A nanobody against a DUF982 domain protein from Neorhizobium

The target, a DUF982 domain-containing protein from Neorhizobium, has the sequence: MFDILGTTTFKPVTIKLRGQARYDVVRDAHEALKLLALEWPIESSPAASEATRLCLRLLNDDAEPNDVRQAFVVAAKEAFAQVEA

The starting binder, a nanobody of 120 residues, has the sequence: QVKLQQSGGGLVQPGGSLRLSCAASESLRRKYTMGWYRQAPGNQRELVATITSDGDTKYADSVKGRFTISRDNAKNTVYLQMNNLEPGDTAVYYCNLTANVLDGQQLQYWGQGTQVTVSS

The predicted pose of the binder on its target:
């Protein structure tokens, strides 16, 4: 039997977005989407759009968690975030 | 999780005024919409007023001319000024923040609610 609460999670990524003093520990698609949709430091980013798309697919159990995590890391690096993967 | 901290509310006589506040704690750097919904006992939650990060406002017909929504961009805070209150305005008022993501999908966050009671 599968744990529905675990289907949206991935190996944590610690990031610091440009212009913020705090680090964020991102553990799932919801946390990643919040940052991408509300706090992202650049307006147009192909990597951020792809990470957003994959996060939404993960919420529908239609993506591999590690692929989503990697897309998020790529988007964060493109936005000049400090990433501790 | 966007945290929405509500304040204001309380008991007031008909014709009175109240001001609600709702503050988002995150560093909001993208487009979003904030506002208030209300729910009276036995009723569905209904839209009261919204304001976008660009300043566009929208009001329910029942409150137009009496309520004013405004925001302070620097503080990520919205205010609802409620004038000429009527007993029918009695409800729990909930702050909402909505962000569009992709293909019409949305993220929504809700405040804890604050009671407004209009009674003589």
């Amino acid at each position: 039997m599968f744990d529905i609460l675990g289907t949206t999670t991935f190996k944590p990524v610690t990031i610091k977005l440009r212009g913020q003093a705090r680090y964020d520990v991102v553990r799932d698609a919801h946390e990643a989407l919040k940052l991408l949709a509300l706090e992202w430091p650049i307006e147009s980013s192909p990597a951020a759009s792809e990470a957003t798309r994959l996060c939404l697919r993960l919420l529908n159990d239609d993506a591999e968690p590690n692929d989503v995590r990697q897309a998020f890391v790529v988007a964060a690096k493109e936005a000049f975030a400090q990433v501790e993967a | 999780q966007v945290k929405l901290q509500q304040s204001g509310g309380g008991l007031v006589q008909p014709g009175g005024s109240l001001r609600l506040s709702c503050a988002a704690s995150e560093s909001l750097r993208r487009k979003y919409t904030m506002g208030w919904y209300r729910q009276a006992p036995g009723n569905q939650r209904e839209l009261v007023a919204t304001i976008t990060s660009d300043g566009d406002t929208k009001y329910a017909d029942s409150v137009k001319g009496r309520f004013t929504i405004s925001r302070d961009n620097a503080k990520n805070t919205v205010y609802l000024q409620m004038n000429n209150l009527e007993p029918g305005d009695t409800a729990v008022y909930y702050c909402n923040l909505t962000a569009n993501v992709l293909d019409g999908q949305q993220l929504q966050y809700w405040g804890q609610g604050t009671q407004v009671t209009v009674s003589s």

The site comprises two helical stretches of the target, His30 to Glu39 and Ser49 to Leu56, and the loops at Leu17 to Gln20 and Trp40 to Glu43. The binder's CDR1 lies against Leu38 and the loops, while its CDR3 meets the helices. Residues are numbered sequentially along each chain, without an antibody numbering scheme.

All structures and outcomes here are computed, so each verdict reflects a modelled interface and not an experiment. Every variant is compared with its parent, the best design up to that point.

With methionine in place of Ala99 and tryptophan in place of Leu107, the binder ranks far lower. In the parent these CDR3 residues touch the target's Leu38 and Leu33, respectively. The added bulk may crowd the helix, but the model cannot place the variant reliably, and it is set aside.

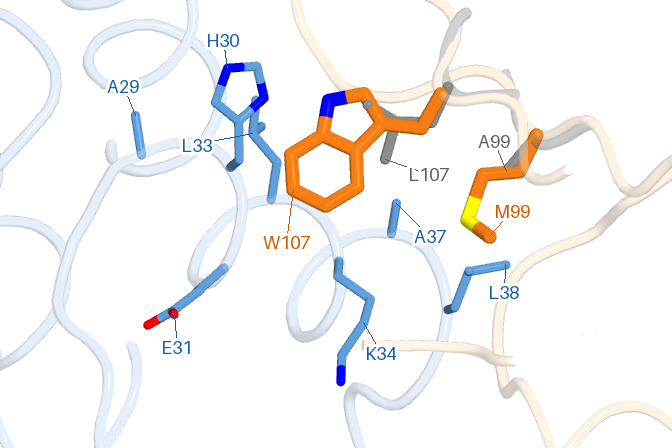
Met99 and Trp107 overlaid on the parent's pose near target Leu33 and Leu38, with old side chains gray, new ones orange and target residues blue. Each close-up shows one of several predicted models, with close polar atoms joined by dashes; the text follows the consensus of the predictions, so the two can differ.

Phenylalanine in place of Leu28, in CDR1, is predicted to improve binding. The leucine touches only the target's Leu38, whereas the ring also reaches Glu39, and the binder's Arg30 gains a hydrogen bond to the backbone of target Trp40. A broad aromatic face probably covers this surface better. This variant becomes the parent.

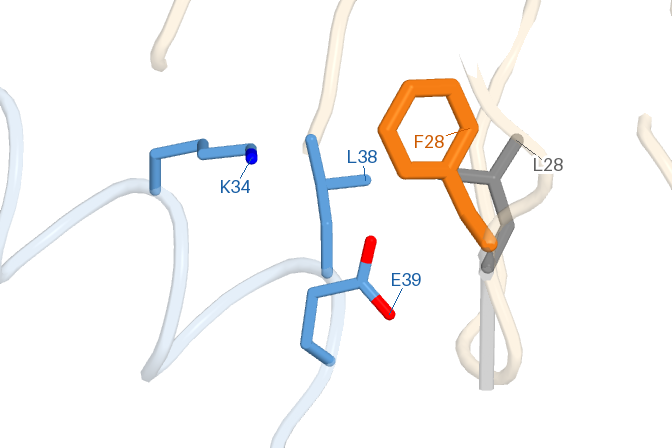
Phenylalanine in place of Leu28, beside target Lys34, Leu38 and Glu39.

Lysine in place of Asn100, together with glutamate in place of Gln105, leaves the ranking about level. Position 100 only grazes the target's Ala37 before and after, and position 105 still rests on Leu56. Neither new charge finds a partner, and the parent stays.

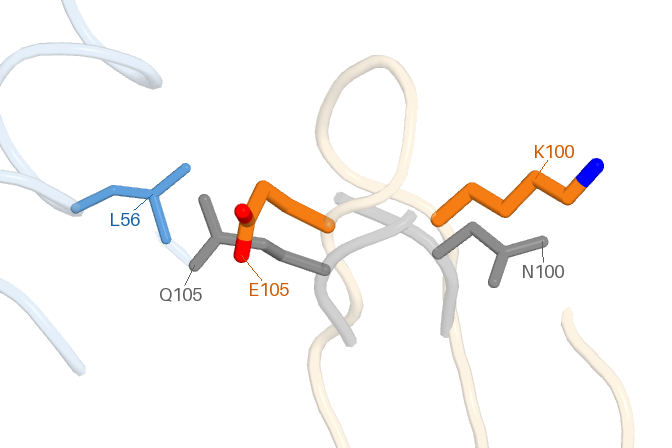
Lys100 and Glu105, shown with target Leu56.

Glutamine in place of both Ser27 and Tyr109 makes binding much less likely, by the model. Position 27 remains marginal, while position 109 trades packing on the target's His30 for a hydrogen bond to Lys34. The binder's Glu26 loses its salt bridge to that lysine, and its Arg30 and Tyr32 lose contacts with target Leu38. The new bond seems a poor exchange, and the pair is dropped.

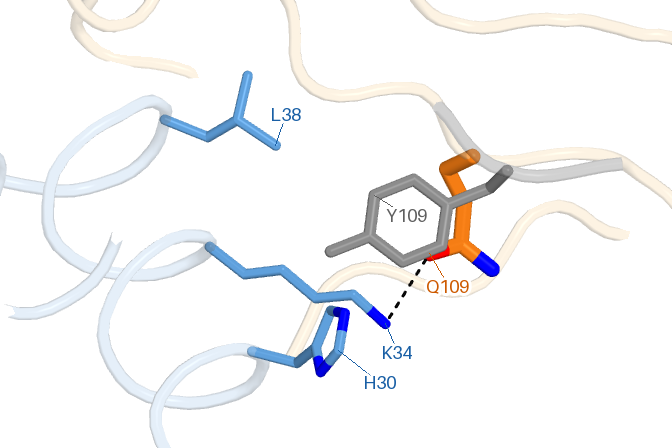
Glutamine in place of Tyr109, near target His30, Lys34 and Leu38.

Valine in place of Leu102 makes little difference to predicted binding. The shorter side chain keeps the target's Thr52 and Arg53 but loses Leu56, as does the binder's Val101. A new salt bridge from binder Asp103 to Arg53 may compensate. The parent is retained.

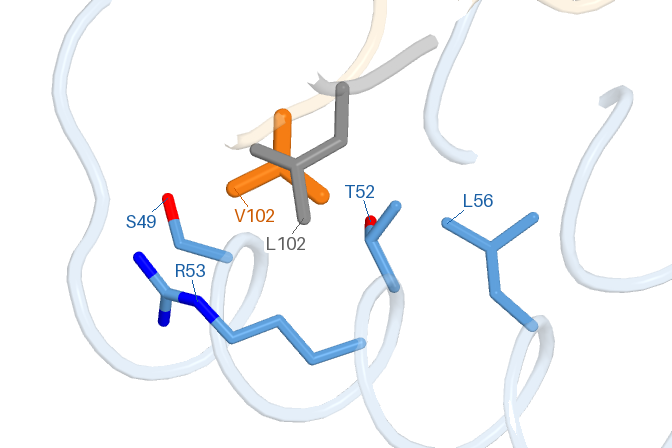
Valine in place of Leu102, with target Ser49, Thr52, Arg53 and Leu56.

A variant with glutamate in place of Leu107 and threonine in place of Tyr109 ranks far lower. The original residues lie against the target's Leu33 and His30, and no dependable pose emerges without them. A carboxylate beside a leucine is plausibly costly, although the two effects cannot be separated. Neither substitution is kept.

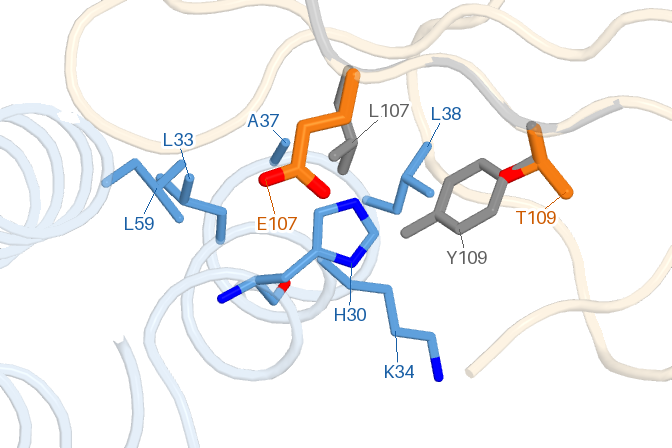
Glu107 and Thr109 overlaid on the parent's pose, near target His30 and Leu33.

Leucine in place of Val101, with glutamate in place of Asp103, ranks higher. Valine reaches only the target's Leu56, but leucine spans Leu33, Thr52 and Leu56, while binder Leu102 shifts from Leu56 to Ser49. Position 103 has no steady contact in either form. Better filling of the hydrophobic space between the helices is the likely explanation, though the leucine is not tested alone. Both substitutions pass into the new parent.

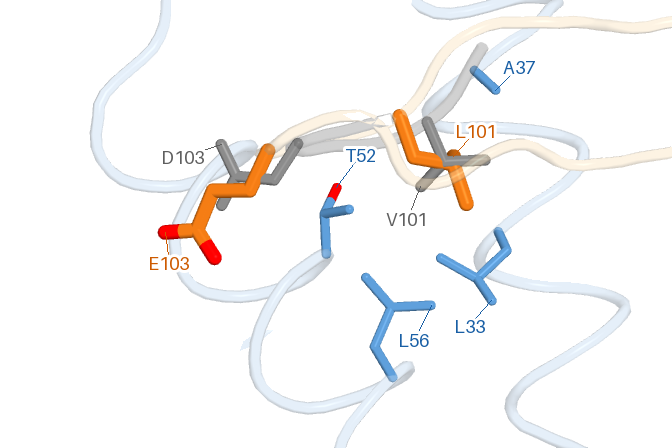
The variant with Leu101 and Glu103, showing target Leu33, Ala37, Thr52 and Leu56.

Serine in place of Thr98, combined with valine in place of Leu102, is predicted to improve binding. Position 98 makes no lasting contact either way, and valine touches the same target residues as leucine did: Ser49, Thr52 and Arg53. The contacts do not explain the gain. Valine was neutral earlier, but in a different parent, so the credit cannot be assigned. Both are carried forward.

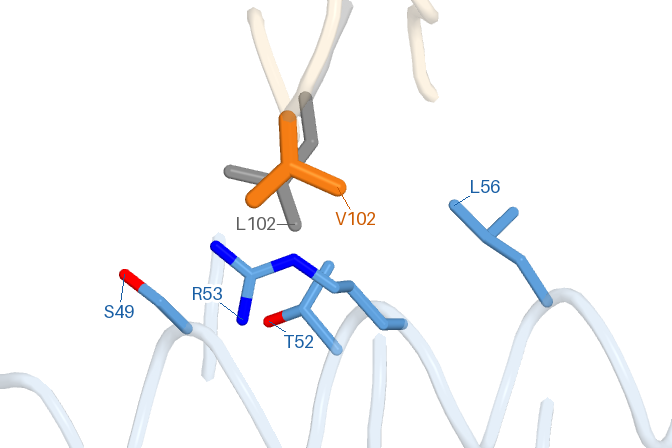
Valine in place of Leu102, beside target Ser49, Thr52 and Arg53.

Aspartate in place of both Arg30 and Tyr109 is predicted to impair binding severely. The parent's Arg30 packs along target residues Ala37 to Trp40 and hydrogen bonds to the backbone of Ala37, Trp40 and Ile42, whereas Tyr109 now only brushes Lys34 and Leu38. Aspartate cannot donate such bonds to carbonyl oxygens, and it brings negative charge near the target's Glu39 and Glu43. The variant has no reliable pose and is discarded.

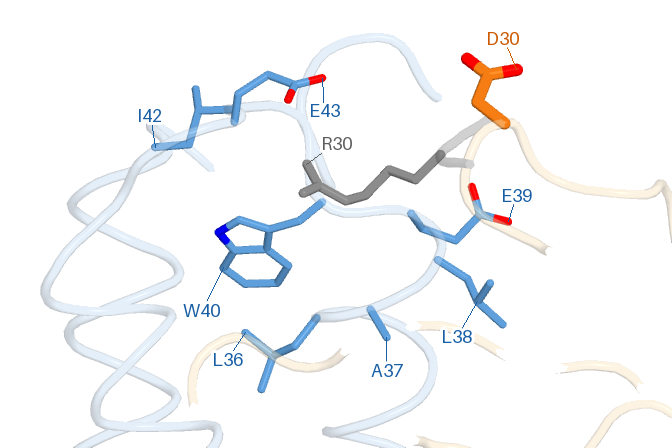
Aspartate in place of Arg30, overlaid on the parent's pose by target Ala37 to Trp40, Ile42 and Glu43.

With histidine in place of Arg30 and proline in place of Val102, the design again ranks far lower. Histidine preserves the main-chain bond to the target's Leu38 and a bond to Trp40, but not those to Ala37 and Ile42, probably for lack of reach and donors. Proline keeps only target Thr52, and binder Arg29 slips off target Gln20. Both loops lose contact, and the parent stands.

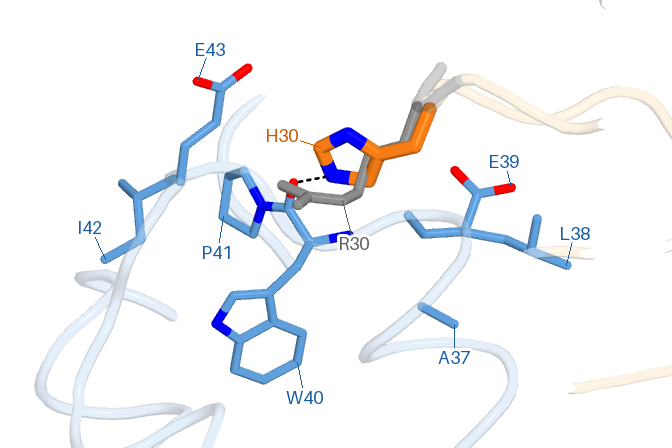
Histidine in place of the binder's Arg30, with target residues Ala37 to Glu43.

Tyrosine in place of Arg30 and glycine in place of Val102 make the design much less likely to bind, by the model. A single hydroxyl is unlikely to reproduce arginine's spread of hydrogen bonds, and glycine has no side chain to lay on the target's Ser49, Thr52 and Arg53. These are chemical inferences, since the pose is uncertain. The pair is not adopted.

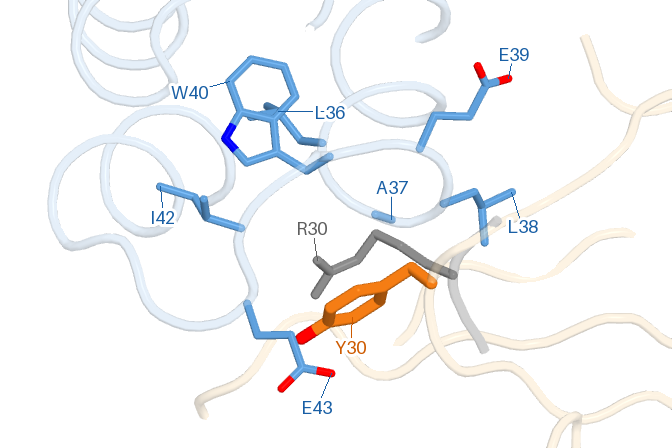
Tyrosine in place of Arg30, near target Ala37, Leu38, Trp40 and Ile42.

Serine in place of Arg29, with phenylalanine in place of Leu101, lowers the ranking sharply. Arginine hydrogen bonds to the backbone of the target's Arg18 and Glu39 and packs on Gln20, Glu39 and Pro41. Serine still bonds to Leu38 and Glu39 but falls short of the loops. Phenylalanine adds target Ala37 to the leucine's contacts, yet binder Val102 loses Thr52 and Arg53, perhaps displaced by the ring. Either substitution could be responsible, and both are dropped.

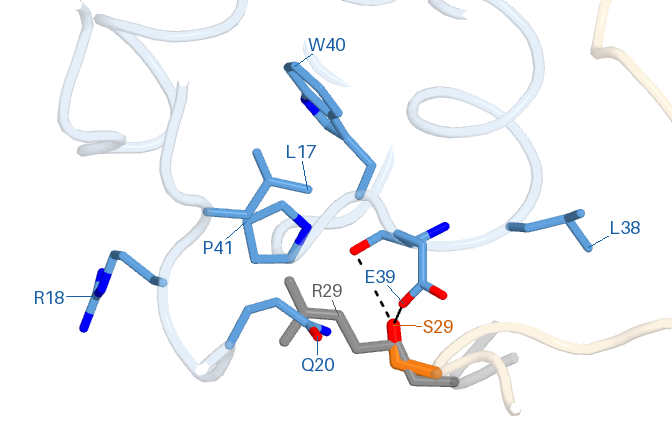
Serine in place of Arg29, with target Arg18, Gln20, Leu38, Glu39 and Pro41.

Predicted binding also falls steeply with tryptophan in place of Arg29 and histidine in place of Leu101. The model settles on no pose. Tryptophan lacks arginine's flexible, charged tip, and histidine puts a polar ring where leucine meets the target's Leu33 and Leu56, so both may be mismatched. The parent is unchanged.

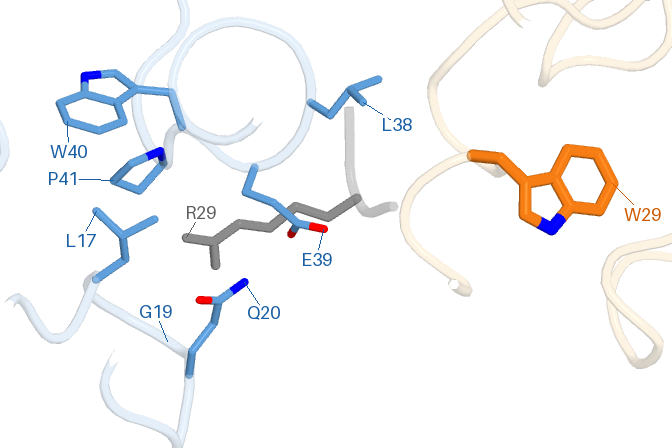
Tryptophan in place of Arg29, overlaid on the parent's pose near target Gln20, Glu39 and Pro41.

Tryptophan in place of Leu107, this time alone, ranks far lower. The indole touches more of the target, adding His30, Ala37 and Leu59 to Leu33, and binder Leu97 picks up Leu38. However, the binder's Val102 loses Arg53 and its Gln105 loses Leu56. The large ring appears to lever CDR3 away from the second helix, so a wider local footprint need not mean a better fit. Leucine stays.

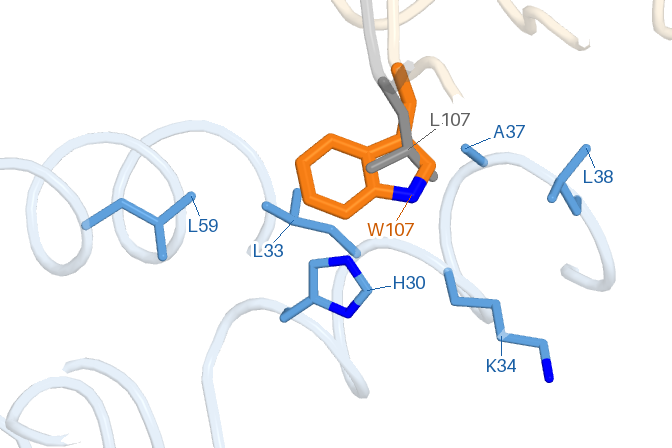
Tryptophan in place of Leu107, among target His30, Leu33, Ala37 and Leu59.

Tyrosine in place of Phe28, with aspartate in place of Glu103, ranks about the same as the parent. Tyrosine holds the target's Leu38 but gives up Glu39. Aspartate forms a salt bridge with target Arg53, which glutamate only skims, and binder Leu97 gains Leu38. These shifts may cancel, or may each matter little. The parent is kept.

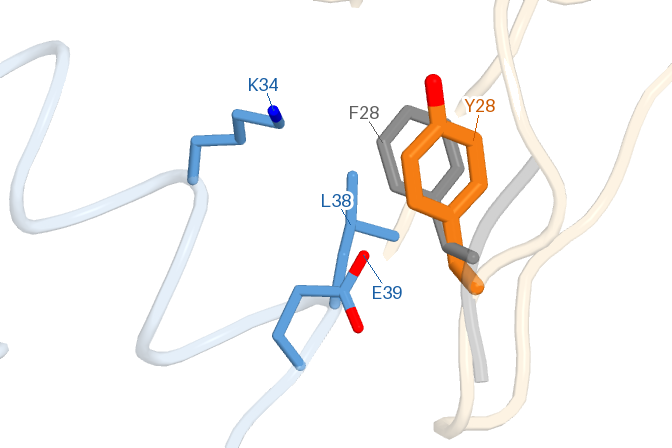
Tyrosine in place of Phe28, beside target Lys34, Leu38 and Glu39.

Threonine in place of Phe28 and glutamine in place of Tyr109 are predicted to impair binding greatly. Threonine retains only the target's Leu38. Glutamine packs on target Lys34, which loses both its contact with binder Val2 and its salt bridge with binder Glu26. Binder Gln1 gains contacts, but Arg29 leaves target Gln20. The same salt bridge broke in the earlier Gln109 variant, suggesting that this glutamine disturbs it. Neither substitution is retained.

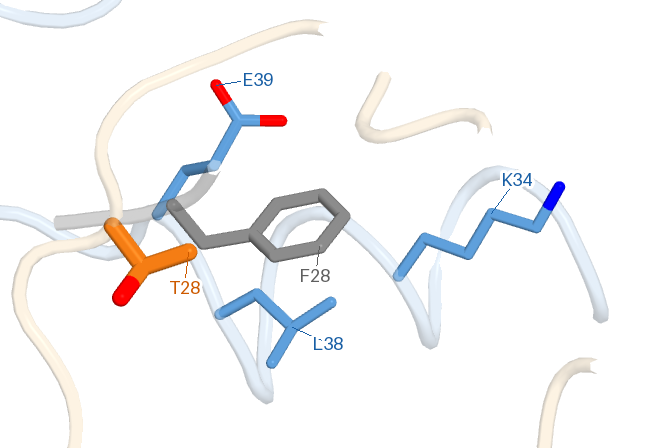
Threonine in place of Phe28, with target Lys34, Leu38 and Glu39.

Methionine in place of Arg30, together with tryptophan in place of Tyr32, ranks far lower and yields no trustworthy pose. Methionine offers length without arginine's hydrogen bond donors, and tryptophan may be too large where Tyr32 rests on the target's Leu38. This pair is also set aside.

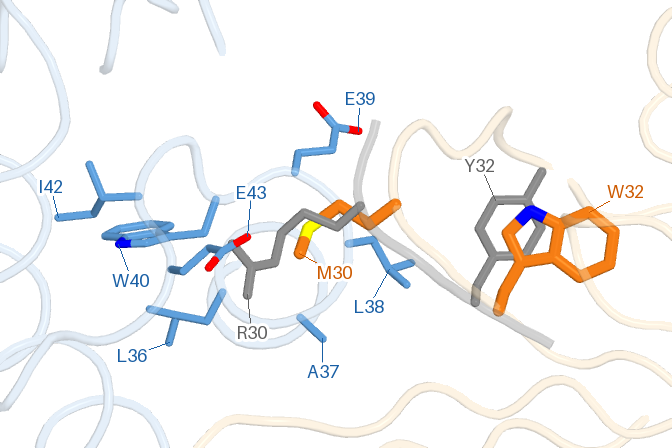
The variant with Met30 and Trp32, showing target Ala37 to Trp40, Ile42 and Glu43.

The best design overall carries Phe28, Ser98, Leu101, Val102 and Glu103. It ranks far higher than the start, and its interface is predicted with confidence. Its sequence is: QVKLQQSGGGLVQPGGSLRLSCAASESFRRKYTMGWYRQAPGNQRELVATITSDGDTKYADSVKGRFTISRDNAKNTVYLQMNNLEPGDTAVYYCNLSANLVEGQQLQYWGQGTQVTVSS

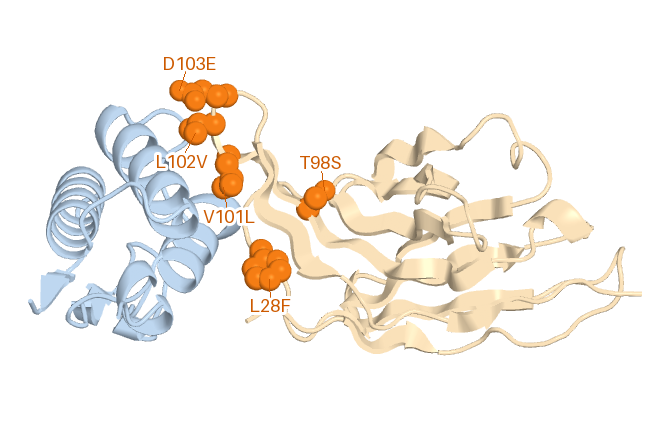
The final complex, with the target pale blue, the binder pale orange and the side chains that differ from the start as orange spheres.

The predictions favor a binder that surrounds the target's Leu38 while holding both the loops and the helices. In CDR1, this means an aromatic ring at position 28 and arginines at 29 and 30, whose long side chains can donate hydrogen bonds to the target's backbone. Every variant lacking either arginine ranks far lower, though each carries a second substitution. The same holds for Tyr109, which is best kept along with Tyr32 and the salt bridge from Glu26 to target Lys34.

In CDR3, the model favors moderately sized aliphatic residues: leucine at 101 between the target's Leu33 and Leu56, valine or leucine at 102 against Thr52 and Arg53, and leucine at 107 on Leu33. Tryptophan at 107 is the clearest thing to avoid. Rings at 101, proline or glycine at 102 and charge at 107 are also suspect, while new charges at 100 and 105 or a salt bridge from 103 bring no evident predicted gain.